Interviewer: The target is a bacterial 4Fe-4S dicluster domain-containing protein: MAAFKERPTDLQNHDYPKITIFSDWCKRCGICVAFCPKKVLAMDQDRKVYVQSRENCIACHMCELRCPDFAINVEEGRTISATGEKGA

The starting antibody Fv, numbered sequentially along each chain, is: VH: EVQLVESGGGLVQPGGSLRLSCAASGFTLSYYIMHWVRQAPGKGLEWVARILPQKGRSRYADSVKGRFTISADTSKNTAYLQMNSLRAEDTAVYYCAREPTRGGSYYPEIVYWGQGTLVTVSS VL: DIQMTQSPSSLSASVGDRVTITCRASQDLSFGGLNHVAWYQQKPGKAPKLLIYWADKLQSGVPSRFSGSGSGTDFTLTISSLQPEDFATYYCQQSVGVEWTFGQGTKVEIK

Predicted starting complex, target first:
Amino acid sequence: MAAFKERPTDLQNHDYPKITIFSDWCKRCGICVAFCPKKVLAMDQDRKVYVQSRENCIACHMCELRCPDFAINVEEGRTISATGEKGA
Amino acid sequence: EVQLVESGGGLVQPGGSLRLSCAASGFTLSYYIMHWVRQAPGKGLEWVARILPQKGRSRYADSVKGRFTISADTSKNTAYLQMNSLRAEDTAVYYCAREPTRGGSYYPEIVYWGQGTLVTVSS
Amino acid sequence: DIQMTQSPSSLSASVGDRVTITCRASQDLSFGGLNHVAWYQQKPGKAPKLLIYWADKLQSGVPSRFSGSGSGTDFTLTISSLQPEDFATYYCQQSVGVEWTFGQGTKVEIK
Repeated sequence: MAAFKERPTDLQNHDYPKITIFSDWCKRCGICVAFCPKKVLAMDQDRKVYVQSRENCIACHMCELRCPDFAINVEEGRTISATGEKGA
Repeated sequence: EVQLVESGGGLVQPGGSLRLSCAASGFTLSYYIMHWVRQAPGKGLEWVARILPQKGRSRYADSVKGRFTISADTSKNTAYLQMNSLRAEDTAVYYCAREPTRGGSYYPEIVYWGQGTLVTVSS
Repeated sequence: DIQMTQSPSSLSASVGDRVTITCRASQDLSFGGLNHVAWYQQKPGKAPKLLIYWADKLQSGVPSRFSGSGSGTDFTLTISSLQPEDFATYYCQQSVGVEWTFGQGTKVEIK
């Protein structure tokens, strides 16, 4: 990464899926963290869910489907396959 | 106090339709996840569906997906279960139920239950 | 979906007995430091009543003679000293899957 010409801000663009967590609805069960196949999600010491590795998200929507509280959304990224960047 | 009152059960022929109502009092329905759970006579409990009325999002058991629709009318503080293409195996007492809290602090378990309404699907 | 298998299907016991009911899940239910199992009591003609959540947490208003334990796939409900009002059917339930499922129930009857 540091050897590339690309800027760090390229990692925050819309090419990656957007993951939104509605903490006011989340009852902190940890299911989404446990079932994320790419370990995109984690819990802090207060059991609040956060995105730790957005770049690893494959937009499988498993976290949305499994969330008993409807507290997480995943929006597809744009043209991710066209950029072809694999991993971080 | 939280109260849930189901209505709309009855006898219906296979292939028919029925809409169950769950009138809520003592809380604002919009903010709580609501469930339908059913129990066939002499059998165990079966989860049917859940909804978060504020977001309009719902999930269904595979056995009812495509045939049943859970919904809510927040102006009437009432949840509904629309049941279409009914089958004999849908015969059950249907309970509406609520989770104990809004989000932000606790558990998704089912604490508040109505007394149930009987649906009989028979030729 | 996740199957929940209870044992025994029924049992007969006397007031004062220690009663143990087991529940086995077809998949691991221990995630995020929690065991995603609840236990319910149901009396004939009545709605279920929550007893235990997260496998071992006692619901408010439930007598302390009820306790839960277990992790992974194996879970237990214990009534330390059975009372007359405890004759009922008991269900375990998982909340890991999209489809929530219950065990088939364990009927506790007076001997």

Where do they meet?

Designer: On a largely looped surface of the target. The heavy chain covers target Trp25, Lys27, Asp69 and Phe70, while the light chain reaches Cys29, Ala34, Phe35 and Arg47. All structures and binding effects here come from computed models, not measurements.

Interviewer: What does heavy-chain R57D + T101V do?

Designer: Predicted affinity is much lower. In the parent sequence, Arg57 in CDR-H2 rests on target Phe70 and hydrogen-bonds to Asn73, while the backbone of Thr101 in CDR-H3 bonds to target Lys27. The mutant has no reliable placement, though a short, charged aspartate plausibly covers a phenyl ring poorly.

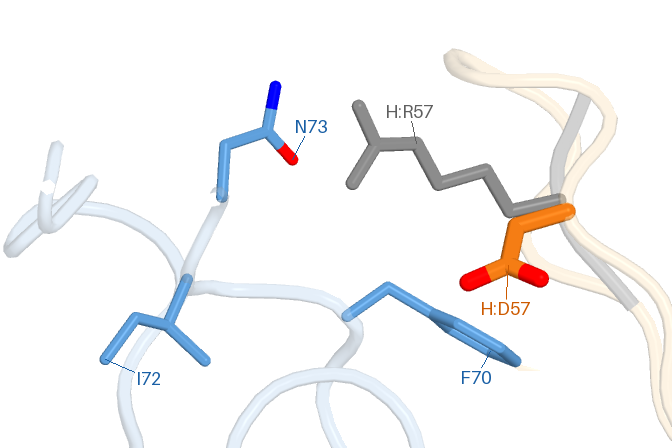
Heavy-chain R57D overlaid on the parent pose near target Phe70 and Asn73, with the old side chain gray, the new orange and target residues blue. Only one of the repeated predictions is pictured each time, with dashes for its possible hydrogen bonds; the discussion ignores those that don't recur across predictions.

Interviewer: And heavy-chain I33M + Y106Q?

Designer: The pair is predicted to impair binding. Ile33 in CDR-H1 sits against target Asp69 and Phe70, whereas Tyr106 only grazes target Lys27. Flexible methionine may fill that space less snugly, but the model is too uncertain to show it.

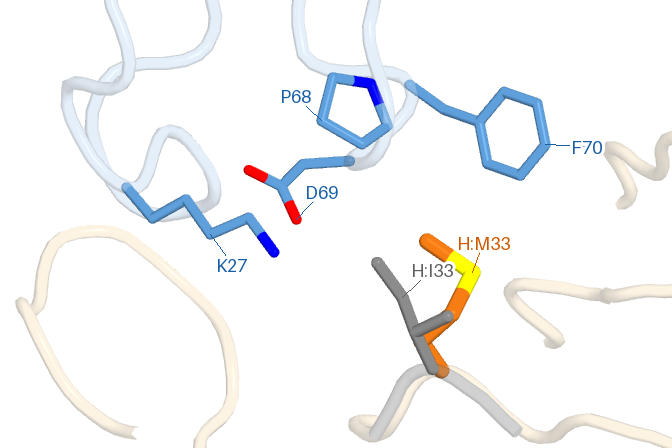
Heavy-chain I33M beside target Asp69 and Phe70.

Interviewer: What about heavy-chain L52I + K55E + Y106L + P108T?

Designer: Predicted affinity decreases sharply, and no dependable pose emerges. Leu52 and Lys55 both lean on target Trp25, so changing shape and charge there could be costly. Tyr106 and Pro108 hardly reach the target, but may shape CDR-H3.

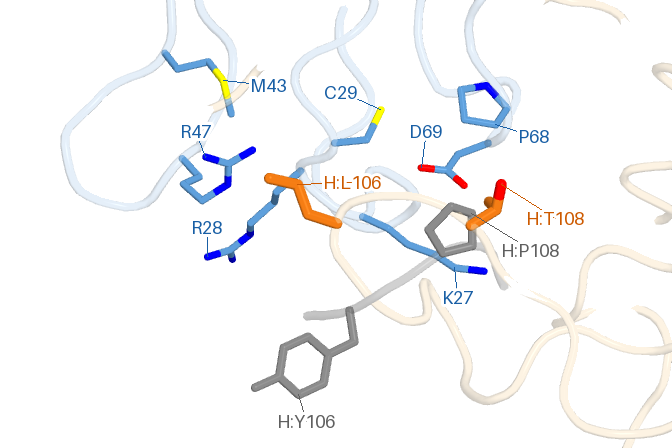
Heavy-chain Y106L + P108T overlaid on the parent pose near target Lys27, Arg28 and Asp69.

Interviewer: How does heavy-chain L52N + S105W fare?

Designer: Predicted affinity increases greatly, and this becomes the parent sequence. Asn52 keeps leucine's contacts with target Trp25 and Phe70, and its amide adds a hydrogen bond to the backbone of target Asp69. Trp105 lies against target Arg28, Asp46 and Arg47, where serine had no stable contact. Heavy-chain Ile33 and Gln54 also gain interactions with target Trp25, although light-chain His36 loses its bond to target Cys29. Either substitution could drive the gain.

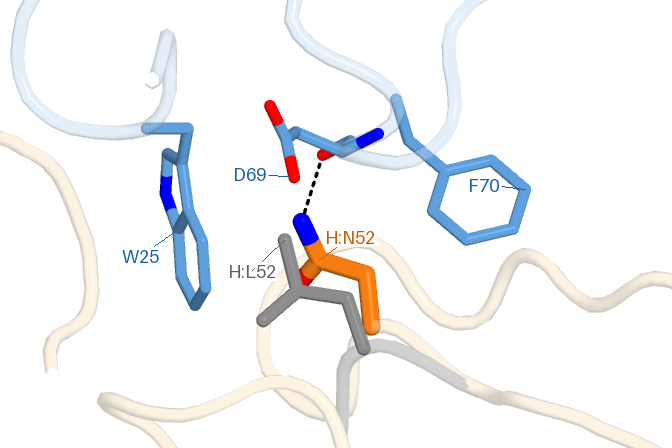
Heavy-chain L52N among target Trp25, Asp69 and Phe70.

Interviewer: Take heavy-chain Y31H + R57K + S58K with light-chain L34N.

Designer: Predicted affinity falls a long way. Heavy-chain Tyr31 and Ser58 are peripheral, but Arg57 touches target Phe70 and Asn73, and light-chain Leu34 touches target Cys29 and Arg47. Losing that leucine's nonpolar surface may matter, though no trustworthy pose confirms it.

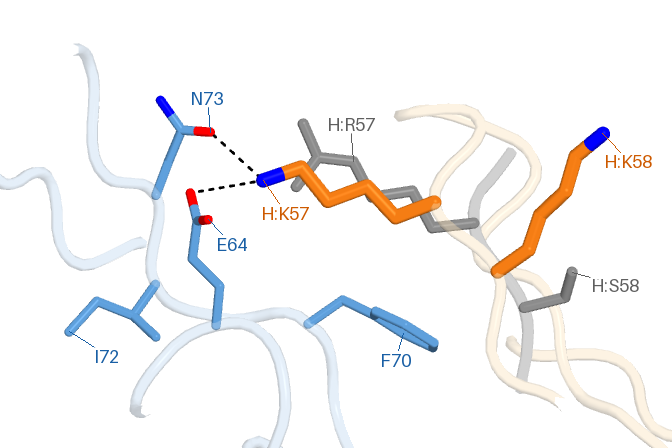
Heavy-chain R57K + S58K near target Glu64, Phe70 and Asn73.

Interviewer: And heavy-chain R59S with light-chain F31L?

Designer: Predicted affinity is essentially unchanged, so the parent sequence stays. Heavy-chain Ser59 still touches target Phe70 but lacks arginine's hydrogen bonds to the backbone of target Glu64 and Leu65. Light-chain Leu31 covers target Ala34 and Phe35 as phenylalanine does. Those bonds and that ring seem dispensable, unless the changes offset each other.

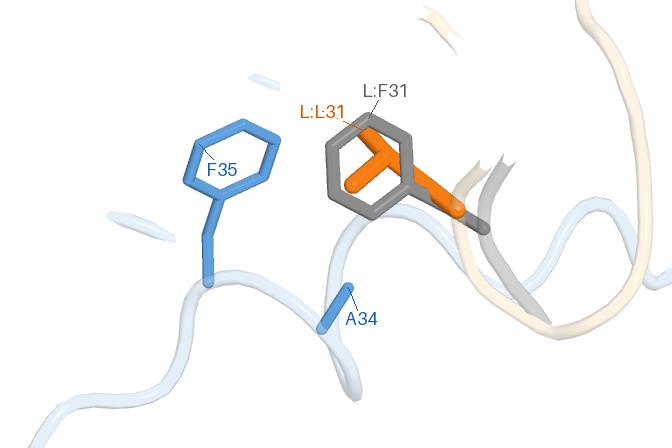
Light-chain F31L against target Ala34 and Phe35.

Interviewer: What happens with heavy-chain R57V + S58T?

Designer: It is predicted to impair binding severely, leaving the pose unresolved. Valine lacks arginine's reach and cannot hydrogen-bond to target Asn73 through its side chain. Adjacent beta-branched residues might also distort CDR-H2 beside target Phe70.

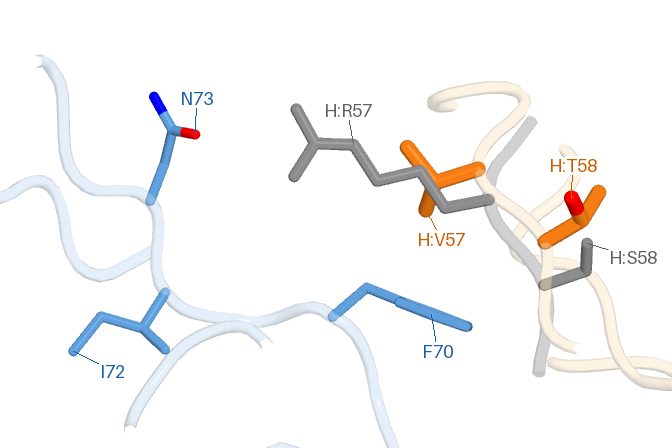
Heavy-chain R57V + S58T near target Phe70 and Asn73.

Interviewer: Consider heavy-chain E99G + W105Q + Y107W with light-chain H36Y.

Designer: Predicted affinity is far lower. Glycine removes the salt bridge from heavy-chain Glu99 to target Lys27, which may outweigh any relief of repulsion from target Asp69. The side chains touching target Arg28 and Cys29 change too, and without a credible pose the cause remains open.

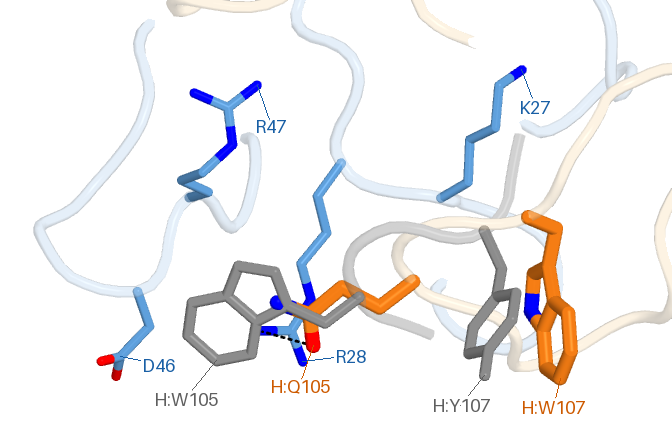
Heavy-chain W105Q + Y107W near target Lys27, Arg28, Asp46 and Arg47.

Interviewer: What about heavy-chain Y32I + N52Y + S58P + R59Y?

Designer: There is a large drop in predicted affinity, with no settled placement. Tyrosines replace Asn52 and Arg59, both hydrogen-bond donors to the target backbone. Their rings might crowd target Phe70, and proline could strain the neighboring heavy-chain backbone.

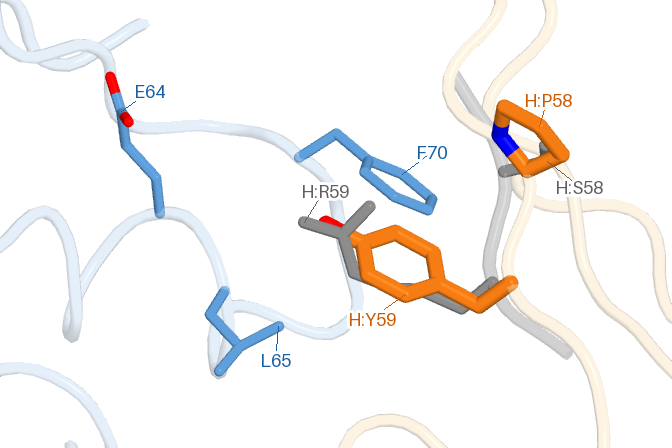
Heavy-chain R59Y + S58P overlaid on the parent pose near target Glu64, Leu65 and Phe70.

Interviewer: And heavy-chain N52L with light-chain F31V + H36F + S95T?

Designer: Predicted affinity decreases steeply. Heavy-chain Leu52 keeps the aromatic contacts but cannot make asparagine's bond to target Asp69, and the hold on target Trp25 loosens. Light-chain Val31 trades target Ala34 and Phe35 for Gly30 and Ile31. Light-chain Phe36 adds contact with target Ile31, while Thr95 stays marginal. The lost bond and shifted packing are both suspects.

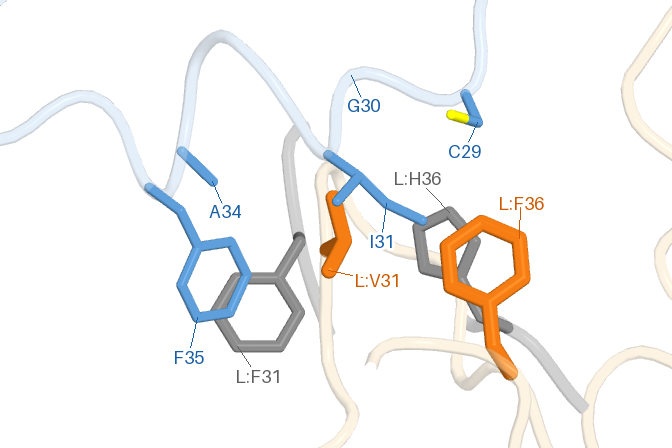
Light-chain F31V + H36F near target Cys29, Gly30, Ile31, Ala34 and Phe35.

Interviewer: How about heavy-chain N52M with light-chain L34Y?

Designer: This mutant is predicted to impair binding greatly. Heavy-chain Met52 also touches target Trp25 and Phe70 without bonding to Asp69, suggesting that packing alone is insufficient. However, light-chain Tyr34 loses target Cys29, keeping only Arg47, and may share the blame.

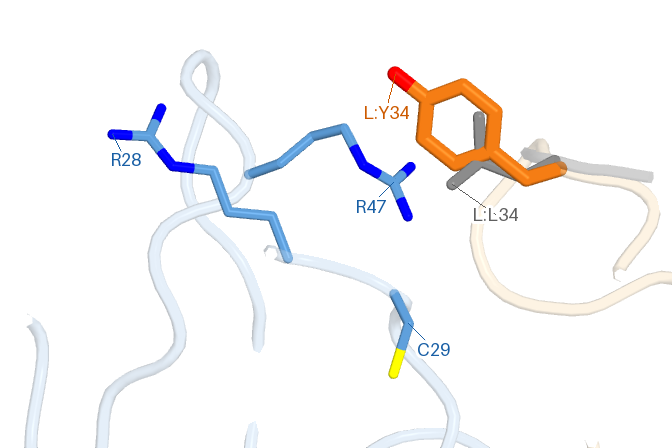
Light-chain L34Y near target Cys29 and Arg47.

Interviewer: What does heavy-chain T101Y with light-chain L34E give?

Designer: Much lower predicted affinity, and an uncertain pose. Glutamate might seem to suit target Arg47, but it replaces a nonpolar contact with target Cys29. Tyrosine could also displace the heavy-chain backbone that bonds to target Lys27.

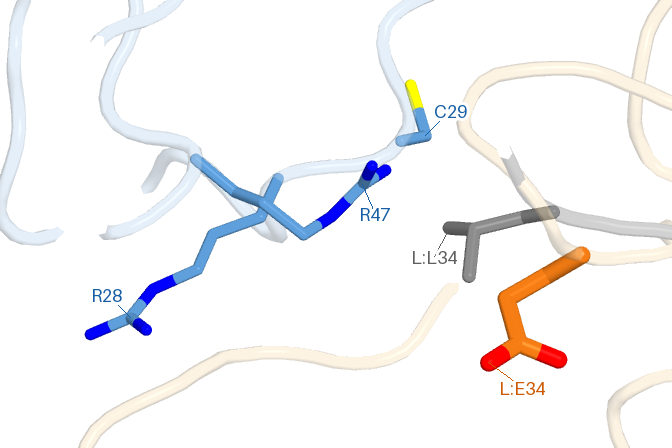
Light-chain L34E near target Arg28, Cys29 and Arg47.

Interviewer: And heavy-chain R50K + R57I?

Designer: Predicted affinity is substantially lower. Lys50 preserves arginine's contacts with target Pro68 and Phe70, while Ile57 keeps Phe70 but loses Asn73. Heavy-chain Asn52 and Arg59 each lose a bond to the target backbone, so the disturbance appears to spread along CDR-H2.

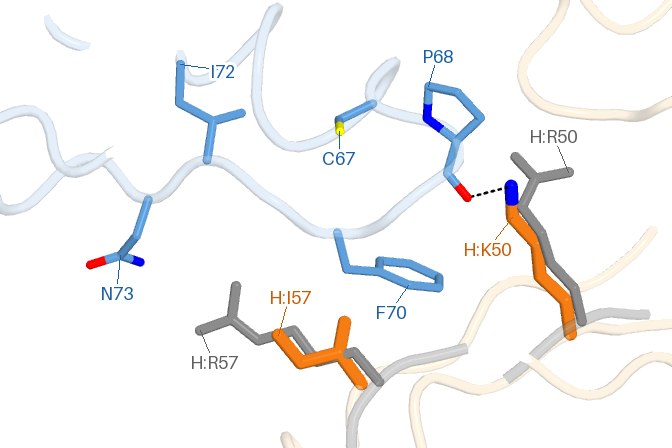
Heavy-chain R50K + R57I around target Pro68, Phe70 and Asn73.

Interviewer: What about heavy-chain R57K + W105R with light-chain G32L + H36F?

Designer: Together they are predicted to improve binding, and all are carried into the parent sequence. Light-chain Leu32 retains glycine's backbone bond to target Arg47 and adds nonpolar contact with target Gly30, Val33, Ala34 and Met43. Light-chain Phe36 touches target Ile31 as well as Cys29. Meanwhile, heavy-chain Lys57 keeps target Phe70 but loses Asn73, and Arg105 gives up tryptophan's contacts, so neither the bond nor the tryptophan looks essential. The added CDR-L1 packing is the likeliest explanation, though nothing isolates it.

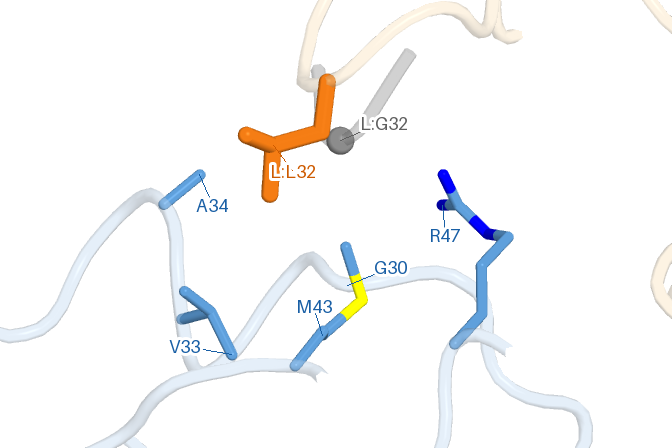
Light-chain G32L among target Gly30, Val33, Ala34, Met43 and Arg47.

Interviewer: How does heavy-chain S58Q + R59F do?

Designer: Predicted affinity plunges, and the pose is unreliable. Phenylalanine cannot make arginine's bonds to target Glu64 and Leu65, but serine was tolerated without them. The bulky ring, or the change at position 58, is a more plausible cause.

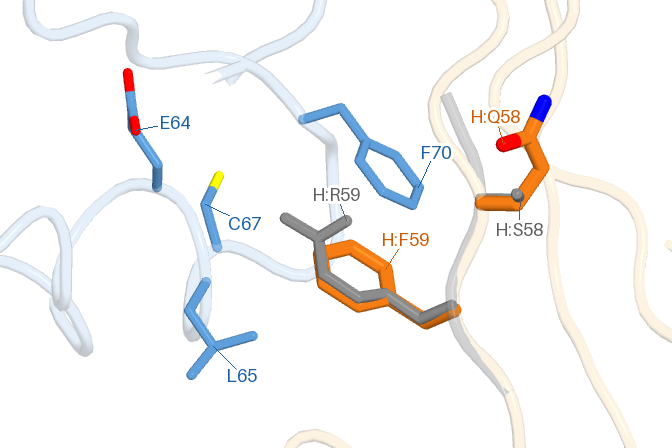
Heavy-chain R59F + S58Q overlaid on the parent pose near target Glu64, Leu65 and Phe70.

Interviewer: And heavy-chain N52L + G104Y + P108S with light-chain F31V?

Designer: Predicted affinity is lower. Heavy-chain Leu52 again lacks the bond to target Asp69, and Ser108 remains peripheral. Heavy-chain Tyr104 touches target Arg28 but forfeits glycine's backbone bond to target Cys26. Light-chain Val31 again leaves target Ala34 and Phe35. New backbone bonds to target Asp24 and Arg47 apparently fail to compensate.

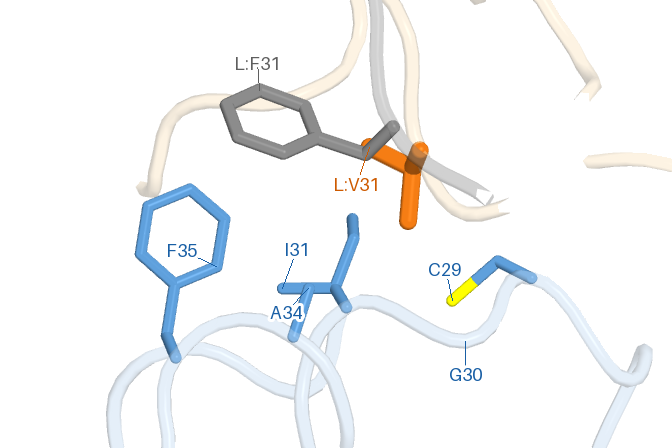
Light-chain F31V near target Gly30, Ile31, Ala34 and Phe35.

Interviewer: Which design comes out best overall?

Designer: The one carrying heavy-chain L52N + R57K + S105R and light-chain G32L + H36F. Its predicted affinity is far higher than the starting antibody's, and its interface is modelled with confidence: VH: EVQLVESGGGLVQPGGSLRLSCAASGFTLSYYIMHWVRQAPGKGLEWVARINPQKGKSRYADSVKGRFTISADTSKNTAYLQMNSLRAEDTAVYYCAREPTRGGRYYPEIVYWGQGTLVTVSS VL: DIQMTQSPSSLSASVGDRVTITCRASQDLSFLGLNFVAWYQQKPGKAPKLLIYWADKLQSGVPSRFSGSGSGTDFTLTISSLQPEDFATYYCQQSVGVEWTFGQGTKVEIK

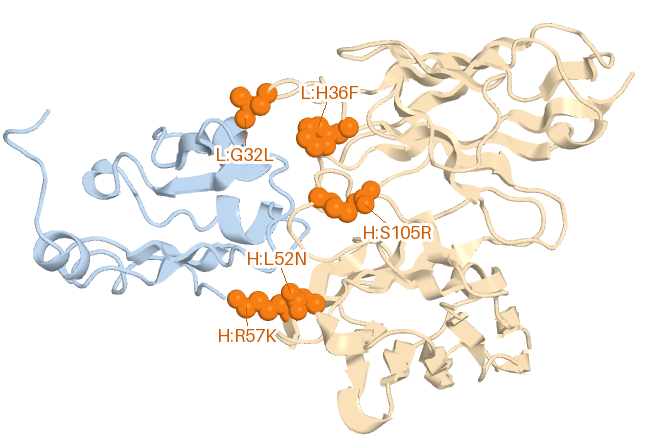
The final complex, with the target pale blue, the antibody pale orange and side chains that differ from the start as orange spheres.

Interviewer: So what does this target want from a binder?

Designer: The predictions favor close packing around target Trp25 and Phe70, with heavy-chain Ile33, a long basic residue at 57, and Asn52 bonding to the target backbone. In CDR-H3, they favor keeping Glu99 and Thr101 at target Lys27, and Gly104 at target Cys26. On the light chain, they favor nonpolar side chains over the target surface from Cys29 to Phe35: phenylalanine or leucine at 31, leucine at 32 and 34, and phenylalanine at 36.

They disfavor replacing heavy-chain Asn52, changing Ser58, or putting acidic or beta-branched residues at 57 or rings at 59. Valine at light-chain 31 and replacements for light-chain Leu34 also fare poorly. Every mutant combines substitutions, so each of these preferences is an inference.